Q: The target is bacterial ribonuclease HII, with this sequence: MLTPLFTCEMTGEDNLVFERYLKRQGYDRIAGCDEVGRGPLAGPVVAAAVILPGDLCASQFIDSKQLSHKKRVELNLRLTEMGAHIGIGVVSQSKIDSLNILQASLLAMKRAVENLARPAPDYILVDGKFNVPLAIPQQALIKGESKSGSIAAASIVAKVARDQMMTELHDKFPQYNFIKNKGYPTREHREAIIKHGPCPLHRLSFKGVREHA

The starting binder is: MSEEDREDVEELIRELLEEVGSSEELESALDEARFMIDNVDMNLEVAKEFIREVVLAYLRMAASR

Predicted starting complex, target first:
């Protein structure tokens, strides 16, 4: 049984305003896009593109920044169960070094959109200041996680995916404790780089890594 | 959208900001809404409704903090 949107939104925030008005204007497959992992000293940047099902209650994704890891995983599974379309794009640490972090983030988002099941989205709502490098109509939204349920969903998917990747990479290089720090420049991680030197997953072009390469 | 329609939208925004106050976050969302109105062929009535909904969404978000 599908609940009318206004019933779900009576007491909560409405973060589907952009999506709703795009649908009214004839756009059918609206993707939200976001990336995670620009700040870490190691590992990939990961982006996600998410097309929400048309009957989704938006309030479920309003609180994404306040969510525990457990809750993010639950919502990620729920997106799949509800029939959301998900694409994930990954850009490696070596590619980040050869491009730069901005271009790597944009490439990850391009890959995320391209990895959506066909047909391609007809509009993209993308977090940040820059468009995804695709010829699809789109709008960048600064702090888009708080403005768009599609972007909030993409943020959750990207975070869960990247955290899992870093957990797996921890097994290969446990001395840096990636399972806890996810590659971010904590004191512990910086000290581990000093003690052991960087590993192949480290972004050699980044301050805090290149000094010890 | 005609220049007269744009003026009507701007009048609505001015009136809403006078009533609810402004913040950096609300102003940013309204700028993005303006851009969408210009680039997605919205008629005047749809554009005005969209603007009101953007403001209402931010009021609900602010109240829940």
């Amino acid at each position: 049984m599908l609940t009318p949107l206004f019933t779900c939104e009576m007491t909560g925030e409405d973060n589907l305003v952009f999506e709703r008005y795009l649908k009214r204007q004839g756009y059918d497959r609206i993707a939200g896009c976001d990336e995670v992992g620009r700040g870490p000293l190691a590992g990939p940047v990961v982006a996600a593109a998410v097309i929400l099902p048309g009957d989704l209650c938006a309030s479920q994704f309003i609180d994404s920044k306040q969510l525990s890891h457990k809750k993010r995983v639950e919502l990620n599974l729920r997106l799949t169960e509800m029939g959301a379309h998900i694409g994930i794009g990954v850009v490696s640490q070596s590619k980040i070094d050869s491009l730069n972090i901005l271009q790597a983030s944009l490439l990850a988002m391009k890959r995320a959109v391209e990895n959506l099941a066909r047909p391609a989205p007809d509009y993209i709502l993308v977090d940040g200041k820059f468009n995804v490098p695709l010829a699809i109509p789109q709008q960048a939204l600064i702090k888009g996680e708080s403005k768009s349920g599609s972007i909030a969903a993409a943020s959750i998917v990207a975070k869960v995916a990247r955290d899992q990747m870093m957990t797996e990479l921890h097994d290969k290089f446990p001395q840096y404790n990636f399972i806890k720090n996810k590659g971010y420049p904590t004191r512990e991680h910086r000290e581990a780089i000093i003690k052991h030197g960087p590993c192949p997953l480290h972004r050699l072009s980044f301050k805090g890594v290149r000094e010890h390469a | 959208m005609s220049e007269e329609d744009r003026e009507d939208v701007e009048e609505l925004i001015r009136e809403l900001l006078e009533e609810v106050g402004s913040s950096e976050e609300l102003e940013s969302a309204l700028d993005e809404a303006r851009f969408m109105i210009d680039n997605v062929d919205m008629n005047l009535e749809v554009a005005k409704e969209f603007i009101r909904e953007v403001v209402l969404a931010y009021l609900r978000m602010a109240a829940s903090r």

A: Every structure and binding outcome discussed here is a computed prediction, not a measurement.

Q: Is binding gained or reduced by changing the binder's alanine 33 to leucine and valine 46 to asparagine?

A: Sharply reduced, the prediction says. Ala33, on helix 2, grazes the target's Phe18, while Val46, on helix 3, rests against its Tyr21. The candidate cannot be placed reliably, so crowding by leucine or a poor polar match from asparagine are only possibilities.

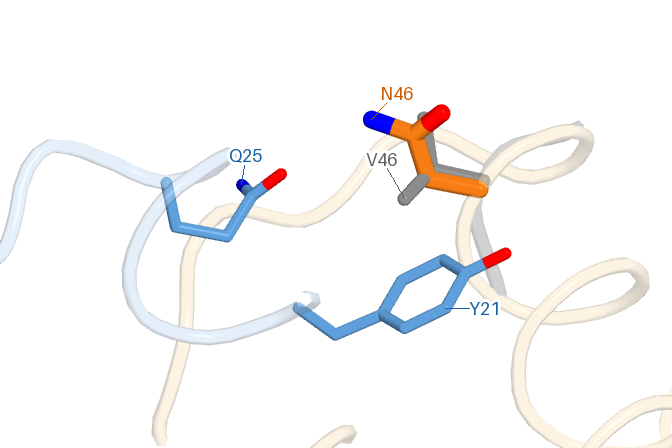
Valine 46 to asparagine, overlaid on the starting pose, with the old side chain gray, the new one orange, and target Tyr21 and Gln25 blue. The close-ups each come from a single predicted structure, whose polar contacts are dashed; only those that persist from model to model count as bonds in the text.

Q: I'm thinking about glutamate 53 to lysine and tyrosine 58 to arginine. Worth it?

A: Probably not; binding is predicted to fall steeply. Glu53 sits near the target's like-charged Asp14, but also forms a salt bridge with Arg20 and touches Tyr21. Binder Tyr58 has no consistent partner. No dependable pose emerges, though lysine could turn attraction to Arg20 into repulsion.

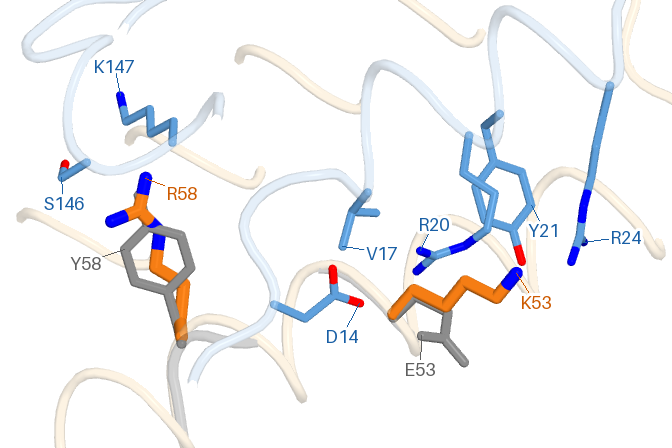
Glutamate 53 to lysine and tyrosine 58 to arginine, overlaid near target Asp14, Arg20 and Tyr21.

Q: If we change phenylalanine 35 to tyrosine and glutamate 49 to lysine, does the binder hold on any differently?

A: Yes, its modelled hold weakens. Phe35 leans on target Gln139, and Glu49 hydrogen-bonds to target Tyr21 and pairs with Arg24. The new placement is uncertain, but a positive lysine would plausibly suit that arginine poorly.

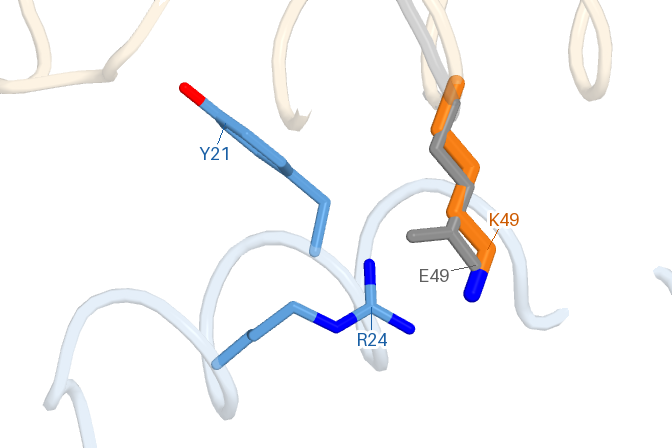
Glutamate 49 to lysine, with target Tyr21 and Arg24.

Q: What is the impact of alanine 29 to phenylalanine and valine 46 to glutamate on binding strength?

A: Predicted strength increases, making this the baseline for further changes. Ala29 hardly reaches the target's Phe18 and Lys147, whereas Phe29 lies against both. Glu46 only skims target Tyr21 and Gln25. The added ring may help by covering an aromatic neighbour and lysine's hydrocarbon stem, though its effect is not isolated. Elsewhere, binder Glu32 and Met36 gain hydrogen bonds to target Gln139, while Glu49 loses its bond to Tyr21.

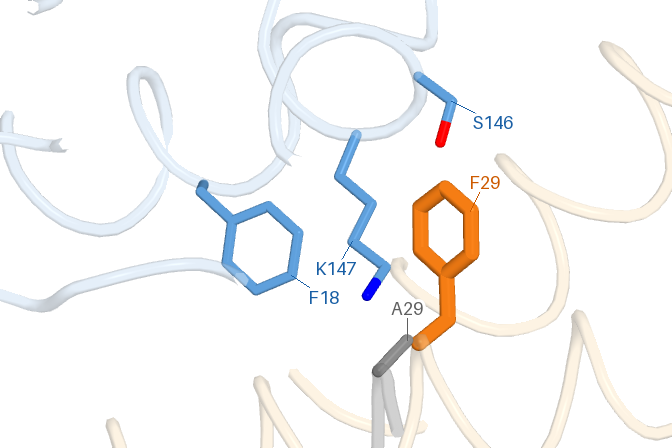
Alanine 29 to phenylalanine, with target Phe18, Ser146 and Lys147.

Q: Is binding gained or reduced with glutamate 46 to aspartate and phenylalanine 50 to serine?

A: Greatly reduced, as computed. Glu46 makes little contact, but Phe50 nestles against the target's Phe18 and Tyr21. A small, polar serine probably cannot replace that aromatic packing, although there is no trustworthy pose to confirm it.

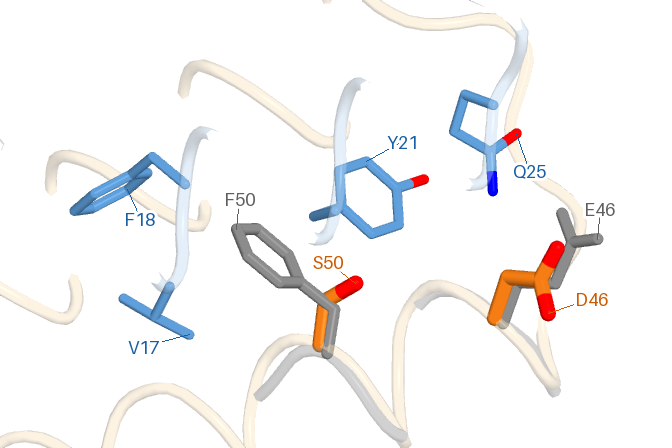
Phenylalanine 50 to serine and glutamate 46 to aspartate, overlaid near target Phe18, Tyr21 and Gln25.

Q: Would phenylalanine 35 to methionine and asparagine 43 to proline be worthwhile?

A: Probably, yes. A gain in binding is predicted, and both changes enter the baseline. Met35 keeps the contact with target Gln139, which gains a hydrogen bond from binder Asn39. In the loop, Asn43 has no regular partner, and Pro43 just brushes target Gln25. Proline may stiffen the loop, or methionine may leave Asn39 more room.

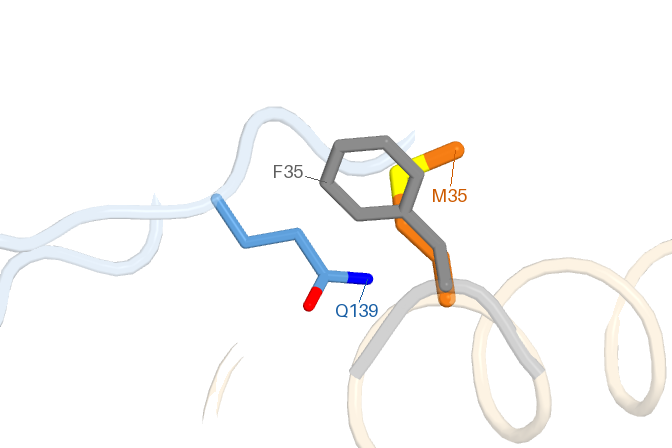
Phenylalanine 35 to methionine, beside target Gln139.

Q: With glutamate 46 to tyrosine and glutamate 49 to tyrosine, does the binder hold on differently?

A: Yes, it is expected to lose much of its hold. In this baseline, Glu46 touches the target's Tyr21 and Arg24 and hydrogen-bonds to Gln25, while Glu49 bonds to Tyr21 and pairs with Arg24. The candidate has no clear placement. Replacing both negative charges near an arginine with bulky rings is a plausible cause.

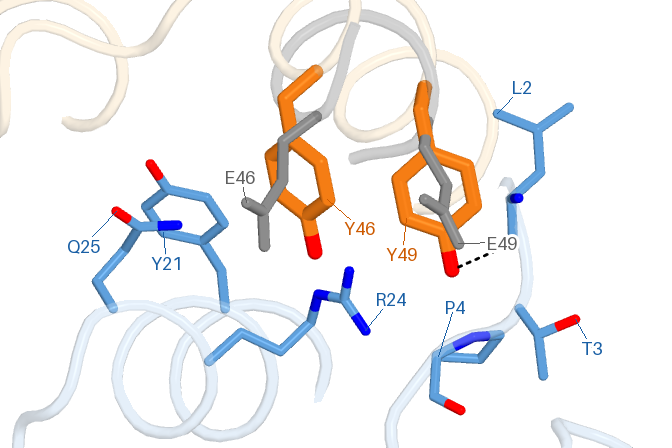
Glutamate 46 to tyrosine and glutamate 49 to tyrosine, with target Tyr21, Arg24 and Gln25.

Q: How do methionine 35 to alanine and glutamate 46 to valine affect binding strength?

A: Computed strength increases, and this becomes the baseline. Ala35 retains only a trace of methionine's contact with target Gln139. The restored Val46 sits on target Tyr21, giving up glutamate's contacts with Arg24 and Gln25. A compact nonpolar group may suit that ring, but the contacts alone do not explain the gain.

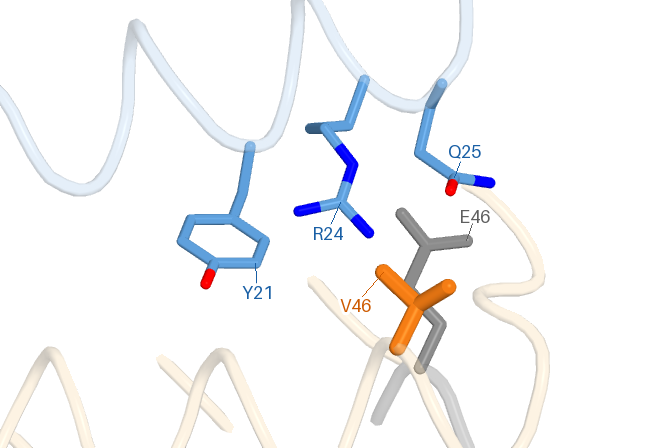
Glutamate 46 to valine, with target Tyr21, Arg24 and Gln25.

Q: Does binding rise or fall with phenylalanine 50 to tyrosine and alanine 57 to lysine?

A: It falls a long way in the prediction. Phe50 fits among the target's Val17, Phe18 and Tyr21, and Ala57 lies against its Asp14. With the candidate's position unresolved, I can only infer that the hydroxyl is costly to bury, or that lysine lacks room despite its complementary charge.

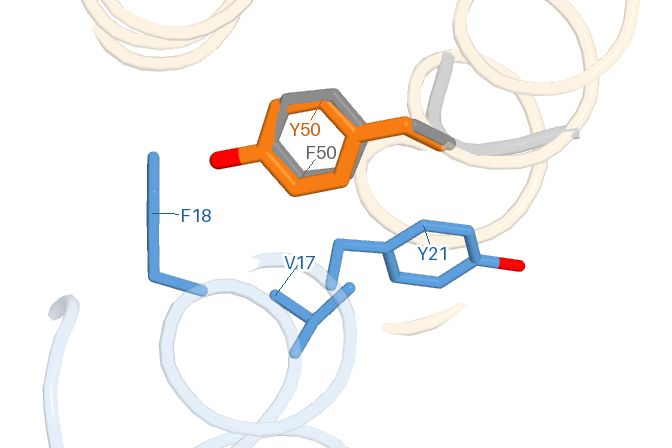
Phenylalanine 50 to tyrosine, overlaid near target Val17, Phe18 and Tyr21.

Q: I'm considering glutamate 53 to methionine and arginine 60 to asparagine. Worth it?

A: Probably not; weaker binding is predicted. Met53 still touches target Tyr21 and also reaches Met10, but cannot keep glutamate's salt bridge to Arg20. Asn60 trades arginine's contact with target Asp14 for a hydrogen bond to the Thr11 backbone. The new contacts apparently do not repay the loss of complementary charges.

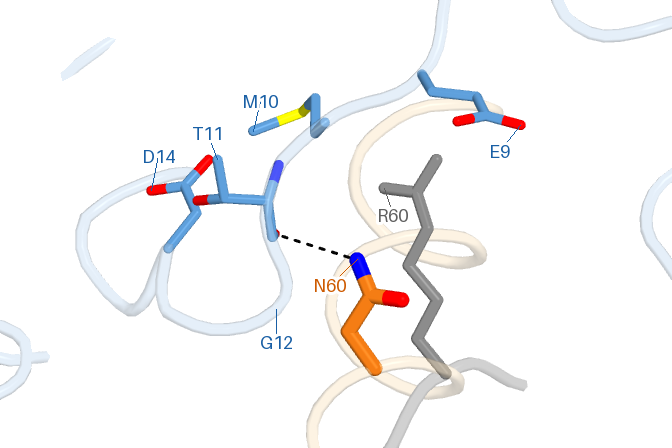
Arginine 60 to asparagine, with target Met10, Thr11 and Asp14.

Q: If we change valine 40 to threonine and valine 46 to glutamate, is the grip any different?

A: Yes, the modelled grip is far weaker. Val40 sits among the target's Gln25, Tyr27 and Tyr123, whereas Thr40 hydrogen-bonds to its Tyr21 instead. Glu46 keeps the Tyr21 contact and bonds to Gln25, but binder Glu49 loses its salt bridge. Since Glu46 also appears in earlier improved candidates, suspicion falls more on putting a hydroxyl at position 40.

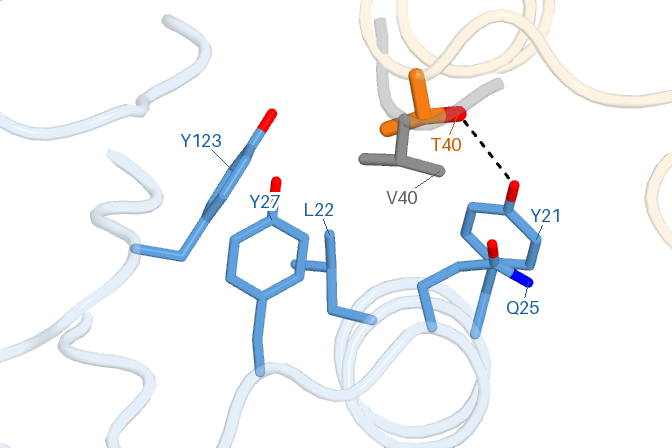
Valine 40 to threonine, with target Tyr21, Gln25, Tyr27 and Tyr123.

Q: What do phenylalanine 29 to alanine and methionine 36 to phenylalanine do to binding strength?

A: Predicted strength decreases. Ala29 gives up the ring's contacts with target Phe18 and Lys147. Phe36 keeps methionine's target neighbours Phe18, Leu22 and Gln139 and adds Tyr123, but the binder shifts, and its residues 32 and 36 lose backbone hydrogen bonds with Gln139. Either the missing ring or the added bulk could be responsible.

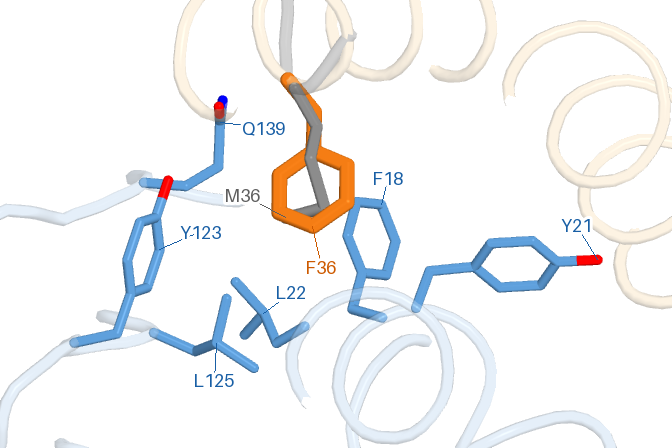
Methionine 36 to phenylalanine, with target Phe18, Leu22, Tyr123 and Gln139.

Q: Is binding gained or reduced with proline 43 to tyrosine and valine 46 to tyrosine?

A: A large reduction is expected. Pro43 lightly touches target Gln25, and Val46 meets target Tyr21. Two large rings may not fit there, or the loop may miss proline's rigidity; the candidate's pose is too uncertain to say.

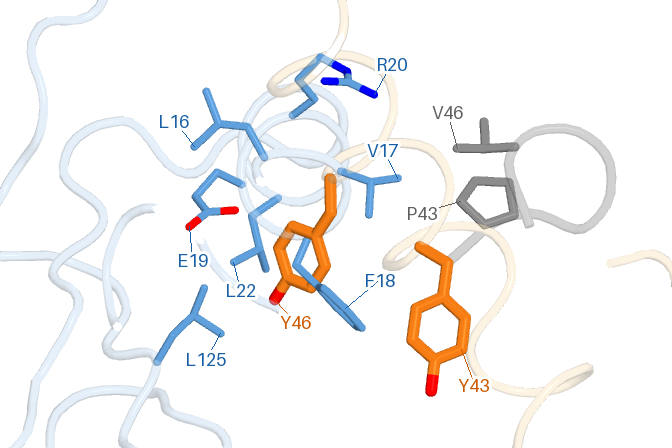
Valine 46 to tyrosine and proline 43 to tyrosine, overlaid with target Val17, Phe18, Arg20 and Leu22.

Q: How about valine 40 to methionine and methionine 61 to arginine? Worth making?

A: Probably not; computed binding drops heavily. Met40 keeps target Tyr27 and Tyr123 but exchanges Gln25 for Tyr21 and Leu22. Where Met61 skims target Asp14 and Ser146, Arg61 meets Glu13 and Asp14 and bonds to the Ser146 backbone. However, binder Glu32 loses its salt bridge to target Lys147, and Met36 its backbone bond with Gln139. The added contacts may come at the expense of more useful ones.

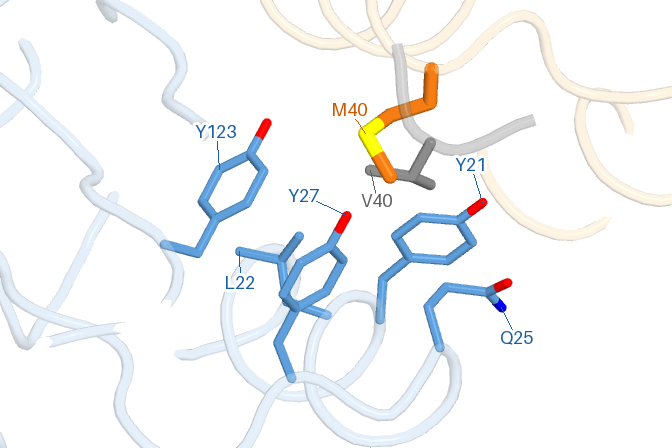
Valine 40 to methionine, with target Tyr21, Leu22, Tyr27 and Tyr123.

Q: Does the binder hold on differently with methionine 42 to valine and glutamate 53 to tyrosine?

A: Yes, far less well, according to the prediction. Met42 reaches from the loop to target Gln25, and Glu53 engages target Arg20 and Tyr21. No convincing arrangement emerges. Tyrosine cannot supply the salt bridge, which may matter, as may the shorter loop side chain.

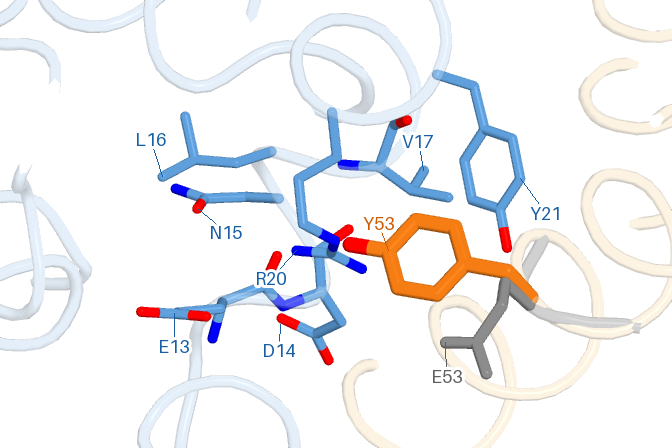
Glutamate 53 to tyrosine, overlaid near target Asp14, Arg20 and Tyr21.

Q: What is the impact of methionine 36 to tyrosine and alanine 57 to arginine?

A: Modelled binding strength decreases greatly. Flexible Met36 fits against the target's Phe18, Leu22 and Gln139, and little Ala57 against its Asp14. Both replacements are larger and might force the surfaces apart, though no reliable pose shows this.

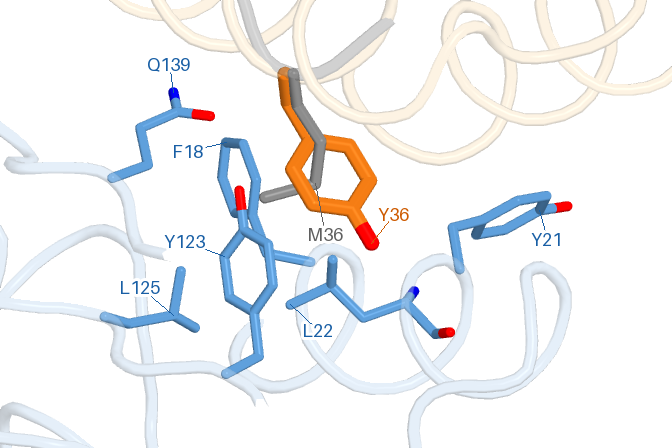
Methionine 36 to tyrosine, overlaid near target Phe18, Leu22 and Gln139.

Q: Is binding gained or reduced with valine 40 to phenylalanine and methionine 61 to leucine?

A: It is predicted to be much reduced. Phe40 keeps valine's neighbours and adds target Tyr21 and Leu22. Leu61 replaces methionine's faint contacts by settling on target Asp14 and Asn15. Meanwhile, binder Val46 loses Tyr21, and Met36 its backbone bond with Gln139. As with methionine, extra bulk at position 40 may disturb the surrounding fit.

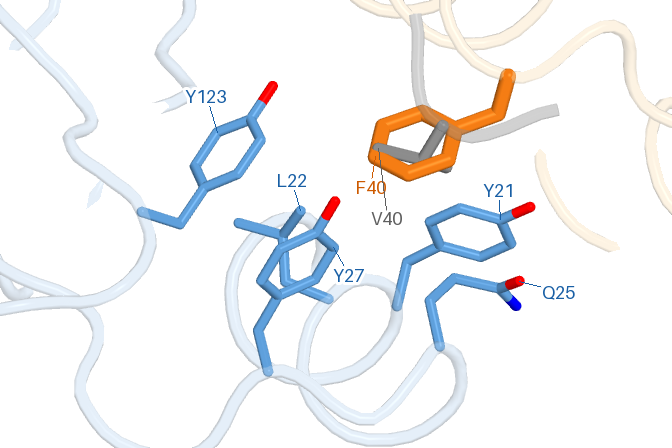
Valine 40 to phenylalanine, with target Tyr21, Leu22, Gln25, Tyr27 and Tyr123.

Q: Which design comes out best overall?

A: The baseline carrying alanine 29 to phenylalanine, phenylalanine 35 to alanine and asparagine 43 to proline, with valine back at 46. Its predicted binding is far better than the starting binder's, and its interface is modelled with confidence.

Its sequence is: MSEEDREDVEELIRELLEEVGSSEELESFLDEARAMIDNVDMPLEVAKEFIREVVLAYLRMAASR

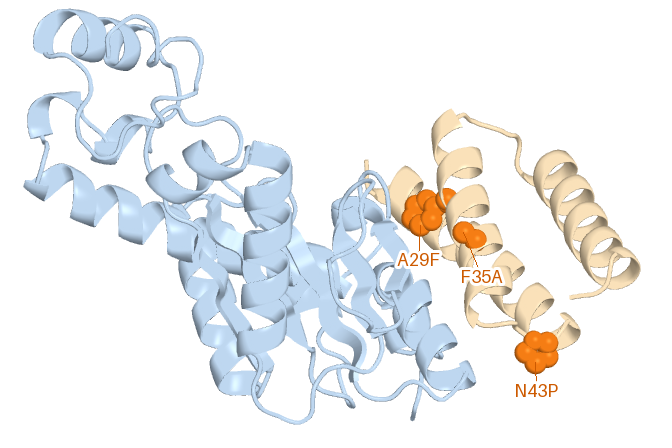
The whole final complex, with the target pale blue, the binder pale orange and side chains differing from the start as orange spheres.

Q: So what does this target want from a binder?

A: The predictions favor closely fitted nonpolar side chains over the target's Phe18 and Tyr21: phenylalanine at binder positions 29 and 50, flexible methionine at 36 and compact valine at 46. Val40 suits the neighbouring patch at target Tyr27 and Tyr123.

Around that core, they favor complementary polar groups. Binder Glu32, Glu49 and Glu53 pair with target Lys147, Arg24 and Arg20 respectively, while binder Glu32, Met36 and Asn39 hydrogen-bond with target Gln139. Alanine suffices at 35 and 57, and proline fits the loop at 43.

They disfavor candidates that remove the charge at 49 or 53, add polarity at 40 or 50, or add bulk at 36, 40 or 57, as well as those with a ring at 46. Because the changes come in pairs, each preference is an inference, but extra contacts repeatedly fail to compensate for disturbing the existing fit.